The starting design was a nanobody against a bacterial DUF2442 domain-containing protein. All structures and outcomes were computed, and none was measured in an assay.

Target sequence: MLHIKSAEYVVDYKIWVAFDDGTSGEVDLDGVLSGPVFEPLKDIAVFRKVSVDPELETVVWPNGADLAPEFLKGLHNEQMQQVPKMHG

Starting nanobody: QVQLVESGGGLVQAGGSLRLSCAASGFLFRYLIFGWYRQAPGKQRELVAAINFDGRTDYADFVEGRFTISRGNAKNTVYLQMNSLSVEDTAVYYCATSFSARLNGDYNYWGQGTQVTVSS

The predicted pose of the binder on its target:
């Protein structure tokens, strides 16, 4: 079972998450915030109040919305596949 | 986003079996939770079975061991095997999914439904 250790707001609809498997990364939630539970998060004042619920061990927002750690990991991996590689 | 398409419904005699399928959009399938719901005419939509991303399941009491939810991650499909059907199981069956970890929370995305009709 994957858990979130920490999360913080970055900018726009992006958050940074750290997983208990030792990985971390940025997740862009633009385009995810639809439906009755998530639509209110389009208000940035609400969105930036993301936190980690110590009982659920995942991200939550003040209206009770949560996202599964596995979903966040999967979305992050998908978004990394779409970013061009950096060259040294 | 997530799209869900149910299939496998139809007319079946009491005591018979049906297997419902729910095809889901691809790359996030194994990270989602799924539920099967049903709605009979004049009744509220009710949870039948749910399955989380690691395969743990939950069933409504009225299922009484007759139905089995499962998921085929290779085919991006969720199944509901329904055995020992009775007239009371007649309803439209809906597949639903959520980005949440909570099996008993509100589900975000719903399929169009598939009709199951059980004749006596």
């Amino acid at each position: 079972m994957l858990h979130i250790k920490s999360a913080e707001y970055v900018v726009d609809y992006k958050i940074w998450v750290a997983f208990d498997d030792g990985t971390s990364g940025e997740v862009d939630l633009d385009g995810v915030l639809s439906g009755p539970v998530f639509e209110p998060l389009k208000d940035i004042a609400v969105f930036r109040k993301v936190s980690v619920d110590p009982e659920l061990e995942t991200v939550v927002w003040p209206n009770g919305a949560d996202l599964a750690p596995e979903f966040l990991k999967g979305l992050h991996n998908e978004q990394m596949q779409q970013v061009p590689k950096m060259h040294g | 986003q997530v799209q869900l398409v149910e299939s496998g419904g139809g007319l079946v005699q009491a005591g018979g079996s049906l297997r419902l399928s729910c095809a889901a959009s691809g790359f996030l399938f194994r990270y989602l939770i799924f539920g099967w719901y049903r709605q009979a005419p004049g009744k509220q939509r009710e949870l039948v079975a749910a399955i989380n991303f690691d395969g743990r399941t939950d069933y409504a009491d009225f299922v009484e061991g007759r139905f089995t939810i499962s998921r085929g991650n290779a085919k991006n499909t969720v199944y509901l095997q329904m055995n020992s059907l009775s007239v009371e199981d007649t309803a439209v069956y809906y597949c639903a999914t959520s980005f949440s970890a909570r099996l008993n929370g509100d589900y975000n995305y719903w399929g169009q439904g598939t009709q199951v009709t059980v004749s006596s």

Residues were numbered sequentially along each chain, without an antibody numbering scheme. The binder's CDR1 residues L28, Y31 and L32 gathered around target F71 on a helix, while F53 in CDR2 rested against target A68 and E70. In CDR3, F99 lay among target V32, L67 and F71 and made a backbone hydrogen bond with A68. Binder S100, A101 and R102 converged on target D66, and binder N108 and Y109 reached target F38 and S34, respectively.

The first candidate, F53A/R102K, seemed to help predicted binding greatly and became the running best. Binder A53 still touched target E70 but no longer reached A68, and binder D54 now sat near the similarly charged E70. K102 kept the hydrogen bond to the target's G64 backbone, lost the salt bridge with D66 while staying against it, and added contact with L56. Neither mutation was tried alone, so the gain belonged to the pair.

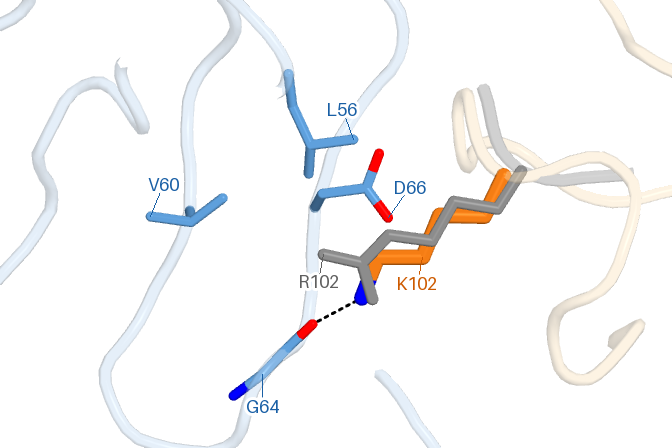
R102K beside target L56, G64 and D66, with the old side chain gray, the new one orange and target residues blue. Throughout, dashed lines are the polar contacts of just the one model drawn; a bond that most other predictions lack is treated as absent in the text.

With F99L in place, the nanobody was predicted to bind worse than the running best. Leucine preserved the backbone bond to target A68 and the contacts with F38 and F71, but exchanged V32 for L67. A flexible, branched side chain may have fitted this hydrophobic patch less well than the flat ring, and F99 stayed.

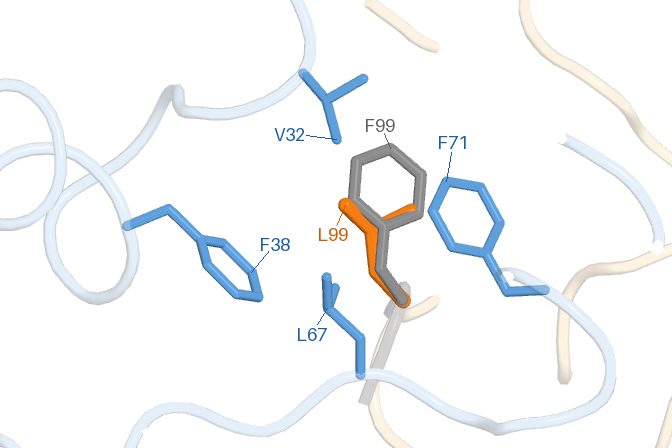
F99L among target V32, F38, L67 and F71.

S100H/K102N versus the running best: much weaker predicted binding. Binder S100 had hydrogen-bonded to target D66, and K102 had reached L56, D66 and the G64 backbone. The candidate could not be placed reliably on the target, so disruption of this polar cluster was only an inference.

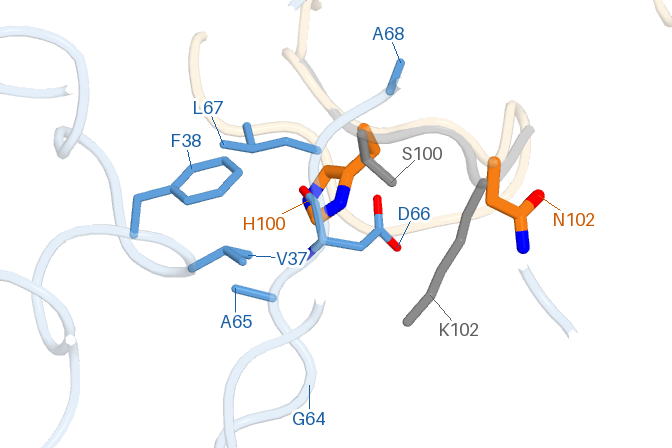
S100H/K102N near target F38, G64 and D66.

For A101F/K102R, modelled binding deteriorated sharply. Binder A101 had fitted against target A68 while its backbone bonded to D66. No dependable arrangement of the complex emerged. A phenyl ring may have been too large for the alanine's place, although the simultaneous return to arginine prevented separating the effects.

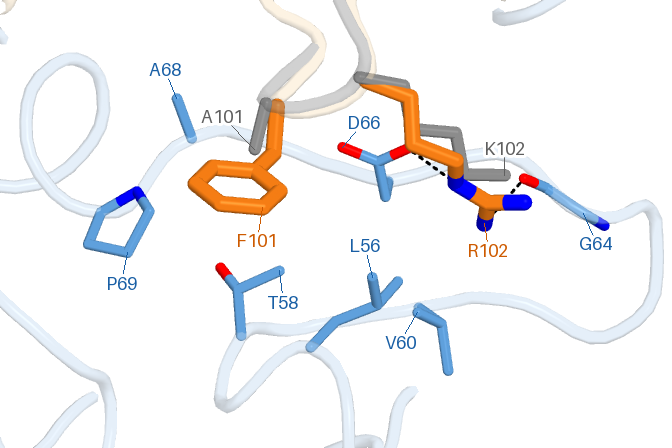
A101F/K102R with target L56, G64, D66 and A68.

D54E/F99Y was set against the running best, and its computed binding was inferior. Binder E54 left a negative charge beside target E70. Y99 retained the phenylalanine's contacts and added target L67, while binder R56 lost its contact with target M1. A hydroxyl in a hydrophobic patch could have been costly, but so could the longer acid, and neither was kept.

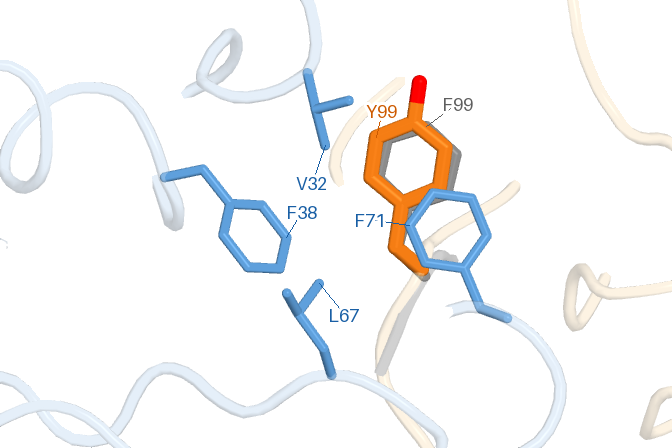
F99Y surrounded by target V32, F38, L67 and F71.

The D54L mutation seemed to do essentially nothing to predicted binding and was not carried forward. Leucine removed the negative charge near target E70 and lay against both M1 and E70. That looked chemically favorable, so the flat result suggested that this CDR2 position contributed little, or that gains and costs cancelled.

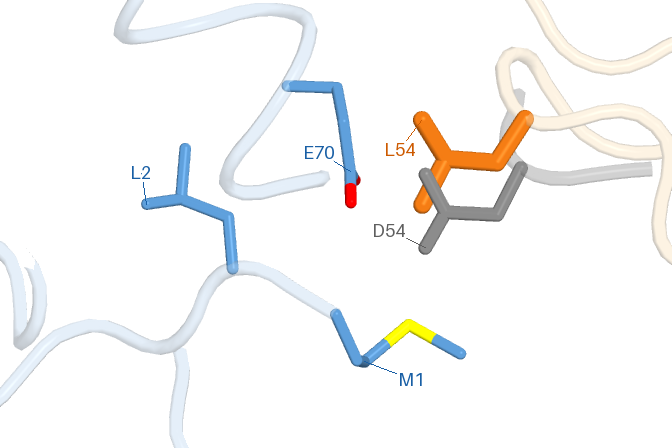
D54L next to target M1, L2 and E70.

With F99P in place, the nanobody was expected to bind better, and this became the running best. Proline gave up target V32, touched F38, L67 and F71, and maintained the backbone bond with A68. Binder N108 also gained a hydrogen bond to the target's S34 backbone. Leucine had touched the same residues from position 99 and fared worse, so proline's advantage plausibly came from its ring holding CDR3 in a suitable shape.

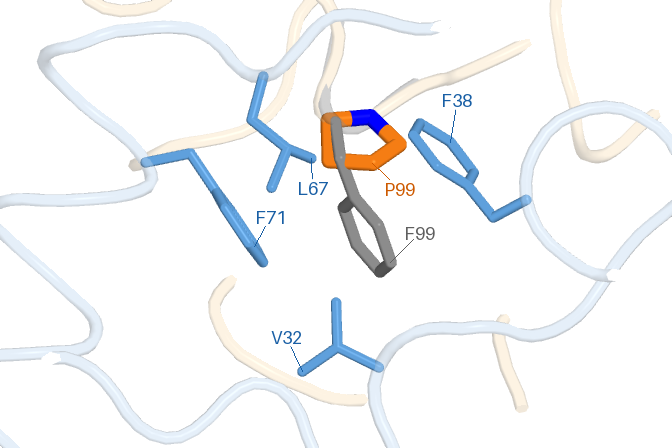
F99P against target V32, F38, L67 and F71.

S98T/A101S/K102R versus the running best: weaker in the prediction. Binder position 98 lost its faint contact with target F38. Yet S101 added a hydrogen bond to target D66, R102 restored the salt bridge there, and binder D106 came against target V37. These added contacts did not explain the decline, and the candidate was dropped.

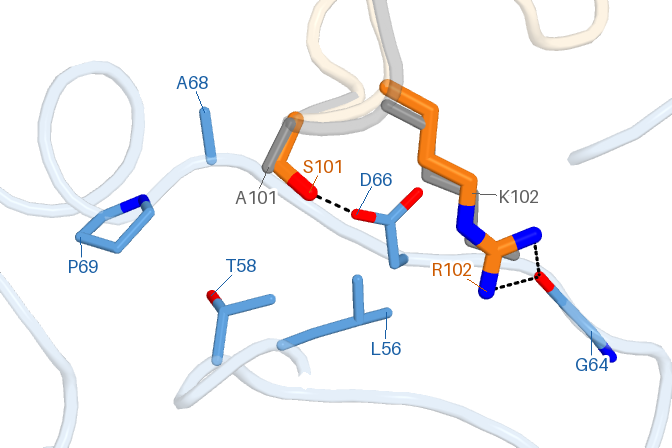
A101S/K102R beside target L56, G64, D66 and A68.

For K102R/N104R/D106E, predicted binding improved, and all three CDR3 mutations entered the running best. R102 formed a salt bridge with target D66 while retaining L56 and the bond to the G64 backbone. E106 settled against target V37, which the shorter aspartate had only grazed. Position 104 had no lasting target contact before or after. Charge pairing and longer reach were both plausible contributors, though neither was isolated.

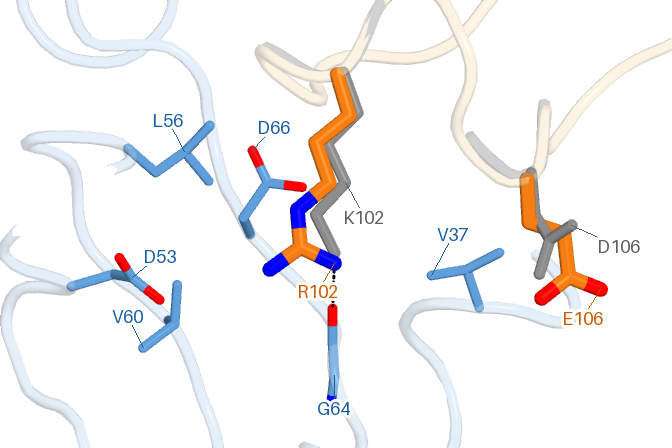
K102R/D106E with target V37, L56, G64 and D66.

S100L was compared with the running best, and its modelled binding was far inferior. Leucine touched target F38 and D66 but could not supply the serine's hydrogen bond to D66, and binder E106 lost target V37. This single mutation suggested that the site needed a small polar group, since a bulky hydrocarbon beside a carboxylate can displace water without replacing its hydrogen bonds.

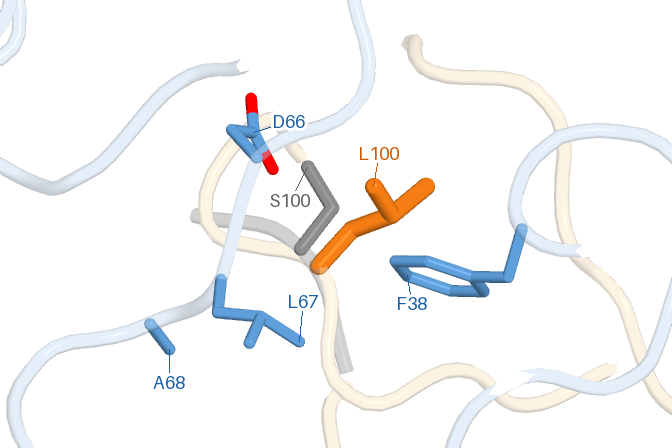
S100L near target F38, D66, L67 and A68.

The F27I/L32V/S100H mutations seemed to hurt predicted binding badly. In CDR1, position 27 lost a marginal contact with target L75, while V32 still reached target F71. H100 leaned on target D66 without the serine's hydrogen bond. That loss echoed S100L, although the CDR1 mutations could also have contributed.

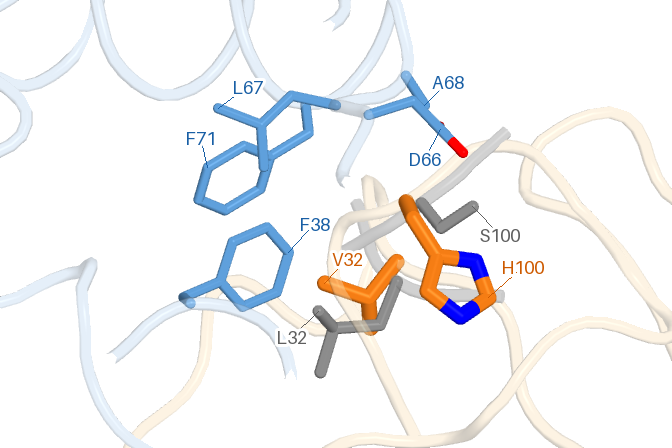
S100H/L32V beside target F38, D66 and F71.

With Y31P/D54G/R102P in place, the nanobody was predicted to bind far worse, and its position on the target was unresolved. Binder Y31 had covered target E70, F71 and G74, D54 had sat near E70, and R102 had engaged L56, G64 and D66. The prolines removed large side chains from separate parts of the interface and may also have distorted the loops.

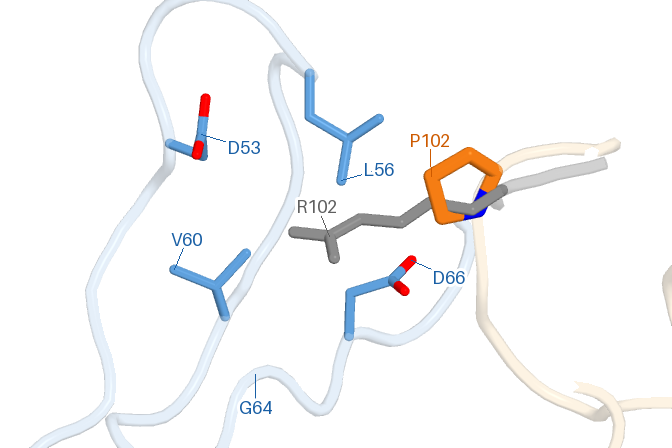
R102P laid onto the earlier design's pose, near target L56, G64 and D66.

R30Y/Y31L/S100H versus the running best: much weaker computed binding. Binder R30's salt bridge with target E78 became a hydrogen bond from tyrosine. L31 kept target F71 and G74 but lost E70, and H100 again touched D66 without bonding to it. Binder L28 and R56 also lost target F71 and M1, respectively. With so many losses together, no one mutation could be blamed.

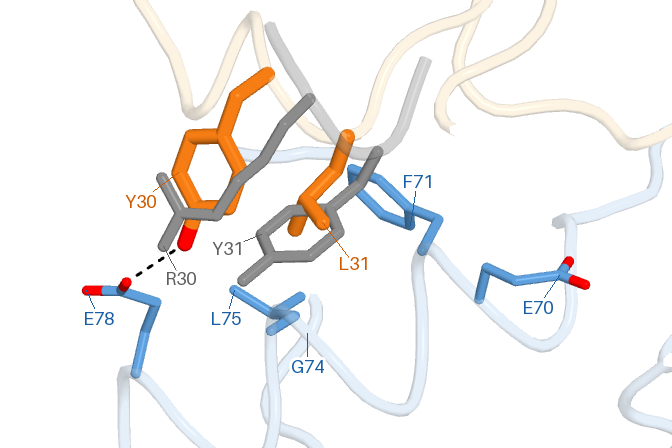
Y31L/R30Y along target E70, F71, G74 and E78.

For R30H/P99F, binding was expected to deteriorate. H30 made no persistent contact in place of the salt bridge to target E78. F99 regained target V32, but binder Y31 lost target F71, and binder N108 lost target G35 and its bond to the S34 backbone. This fitted the idea that proline helped position the surrounding loop, though the missing salt bridge offered another explanation.

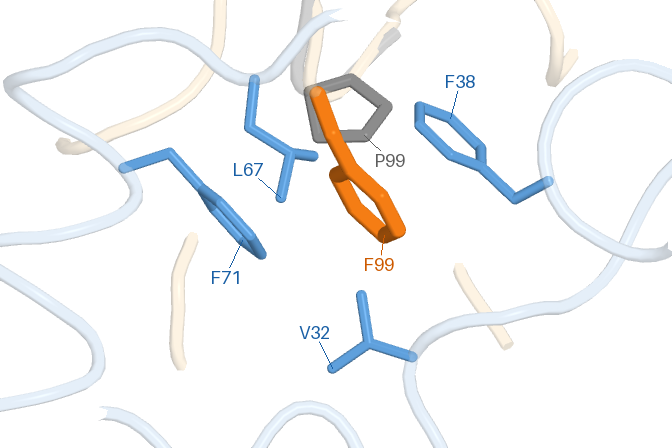
P99F among target V32, F38, L67 and F71.

F27M/L32P/S100I was weighed against the running best, and its predicted binding was far poorer. The original binder residues had brushed target L75, rested on F71 and hydrogen-bonded to D66, respectively. No trustworthy complex was obtained. Isoleucine lacked the serine's hydroxyl and proline might have bent CDR1, but both explanations remained conjecture.

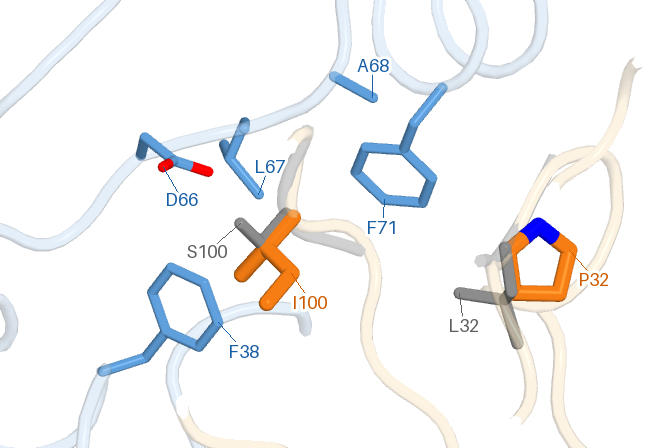
S100I/L32P with target F38, D66 and F71.

The F27S/D54G/R102K mutations seemed to leave modelled binding about the same and were not adopted. Binder position 27 skimmed target E78 instead of L75, and G54 removed the charge near E70. K102 kept target L56 and the G64 backbone bond but touched D66 without a salt bridge. Binder Y31 traded target E70 for E78, which binder L28 lost. The effects may have been small or may have offset one another.

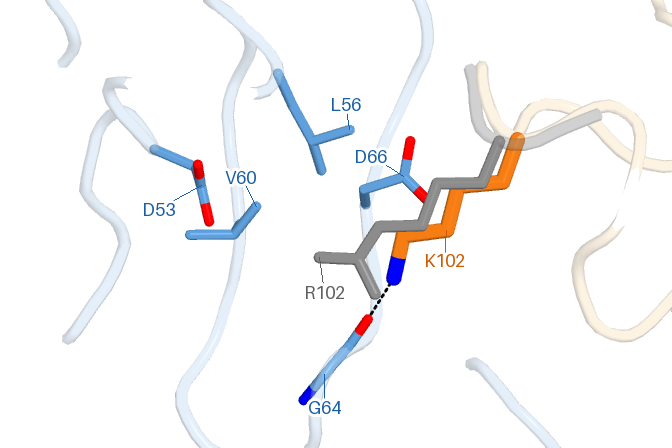
R102K next to target L56, V60, G64 and D66.

The best design overall carried F53A/F99P/N104R/D106E, with position 102 back at its original arginine. It was predicted to bind far better than the start, with moderate confidence in the modelled interface.

Final nanobody: QVQLVESGGGLVQAGGSLRLSCAASGFLFRYLIFGWYRQAPGKQRELVAAINADGRTDYADFVEGRFTISRGNAKNTVYLQMNSLSVEDTAVYYCATSPSARLRGEYNYWGQGTQVTVSS

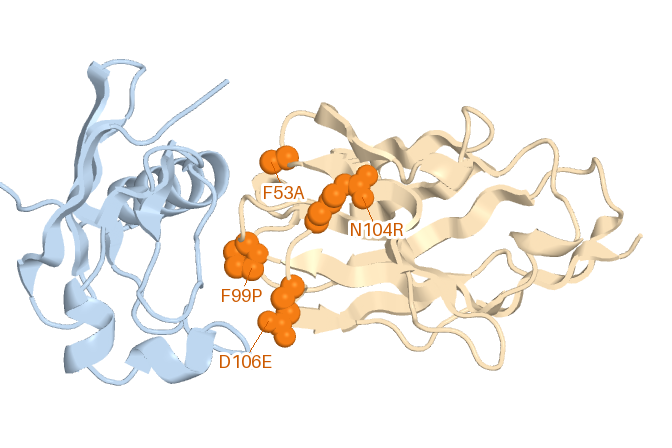
The whole final complex, with the target pale blue, the binder pale orange and side chains that differ from the start as orange spheres.

The predictions favored a binder whose CDR3 followed the target loop from G64 to A68. At binder position 99, proline did best against target F38, L67 and F71, with the backbone bond to A68 intact. Position 100 favored a small hydrogen-bonding serine facing target D66, and position 101 suited alanine, with its backbone bonded to the same aspartate. A long, positive side chain at 102, arginine or lysine, reached target L56, G64 and D66. Glutamate at 106 against target V37 and alanine at 53 against E70 were favored only as parts of combinations, as was R104, which made no lasting contact.

On the target helix, the favored arrangement kept hydrophobic or aromatic binder residues L28, Y31 and L32 around target F71, with positive binder R30 paired to target E78. Removing the charge at binder position 54 brought no evident gain. The predictions argued most clearly against bulky replacements for S100, and also against leucine at 99 and combinations that put phenylalanine at 101 or proline at 31, 32 or 102.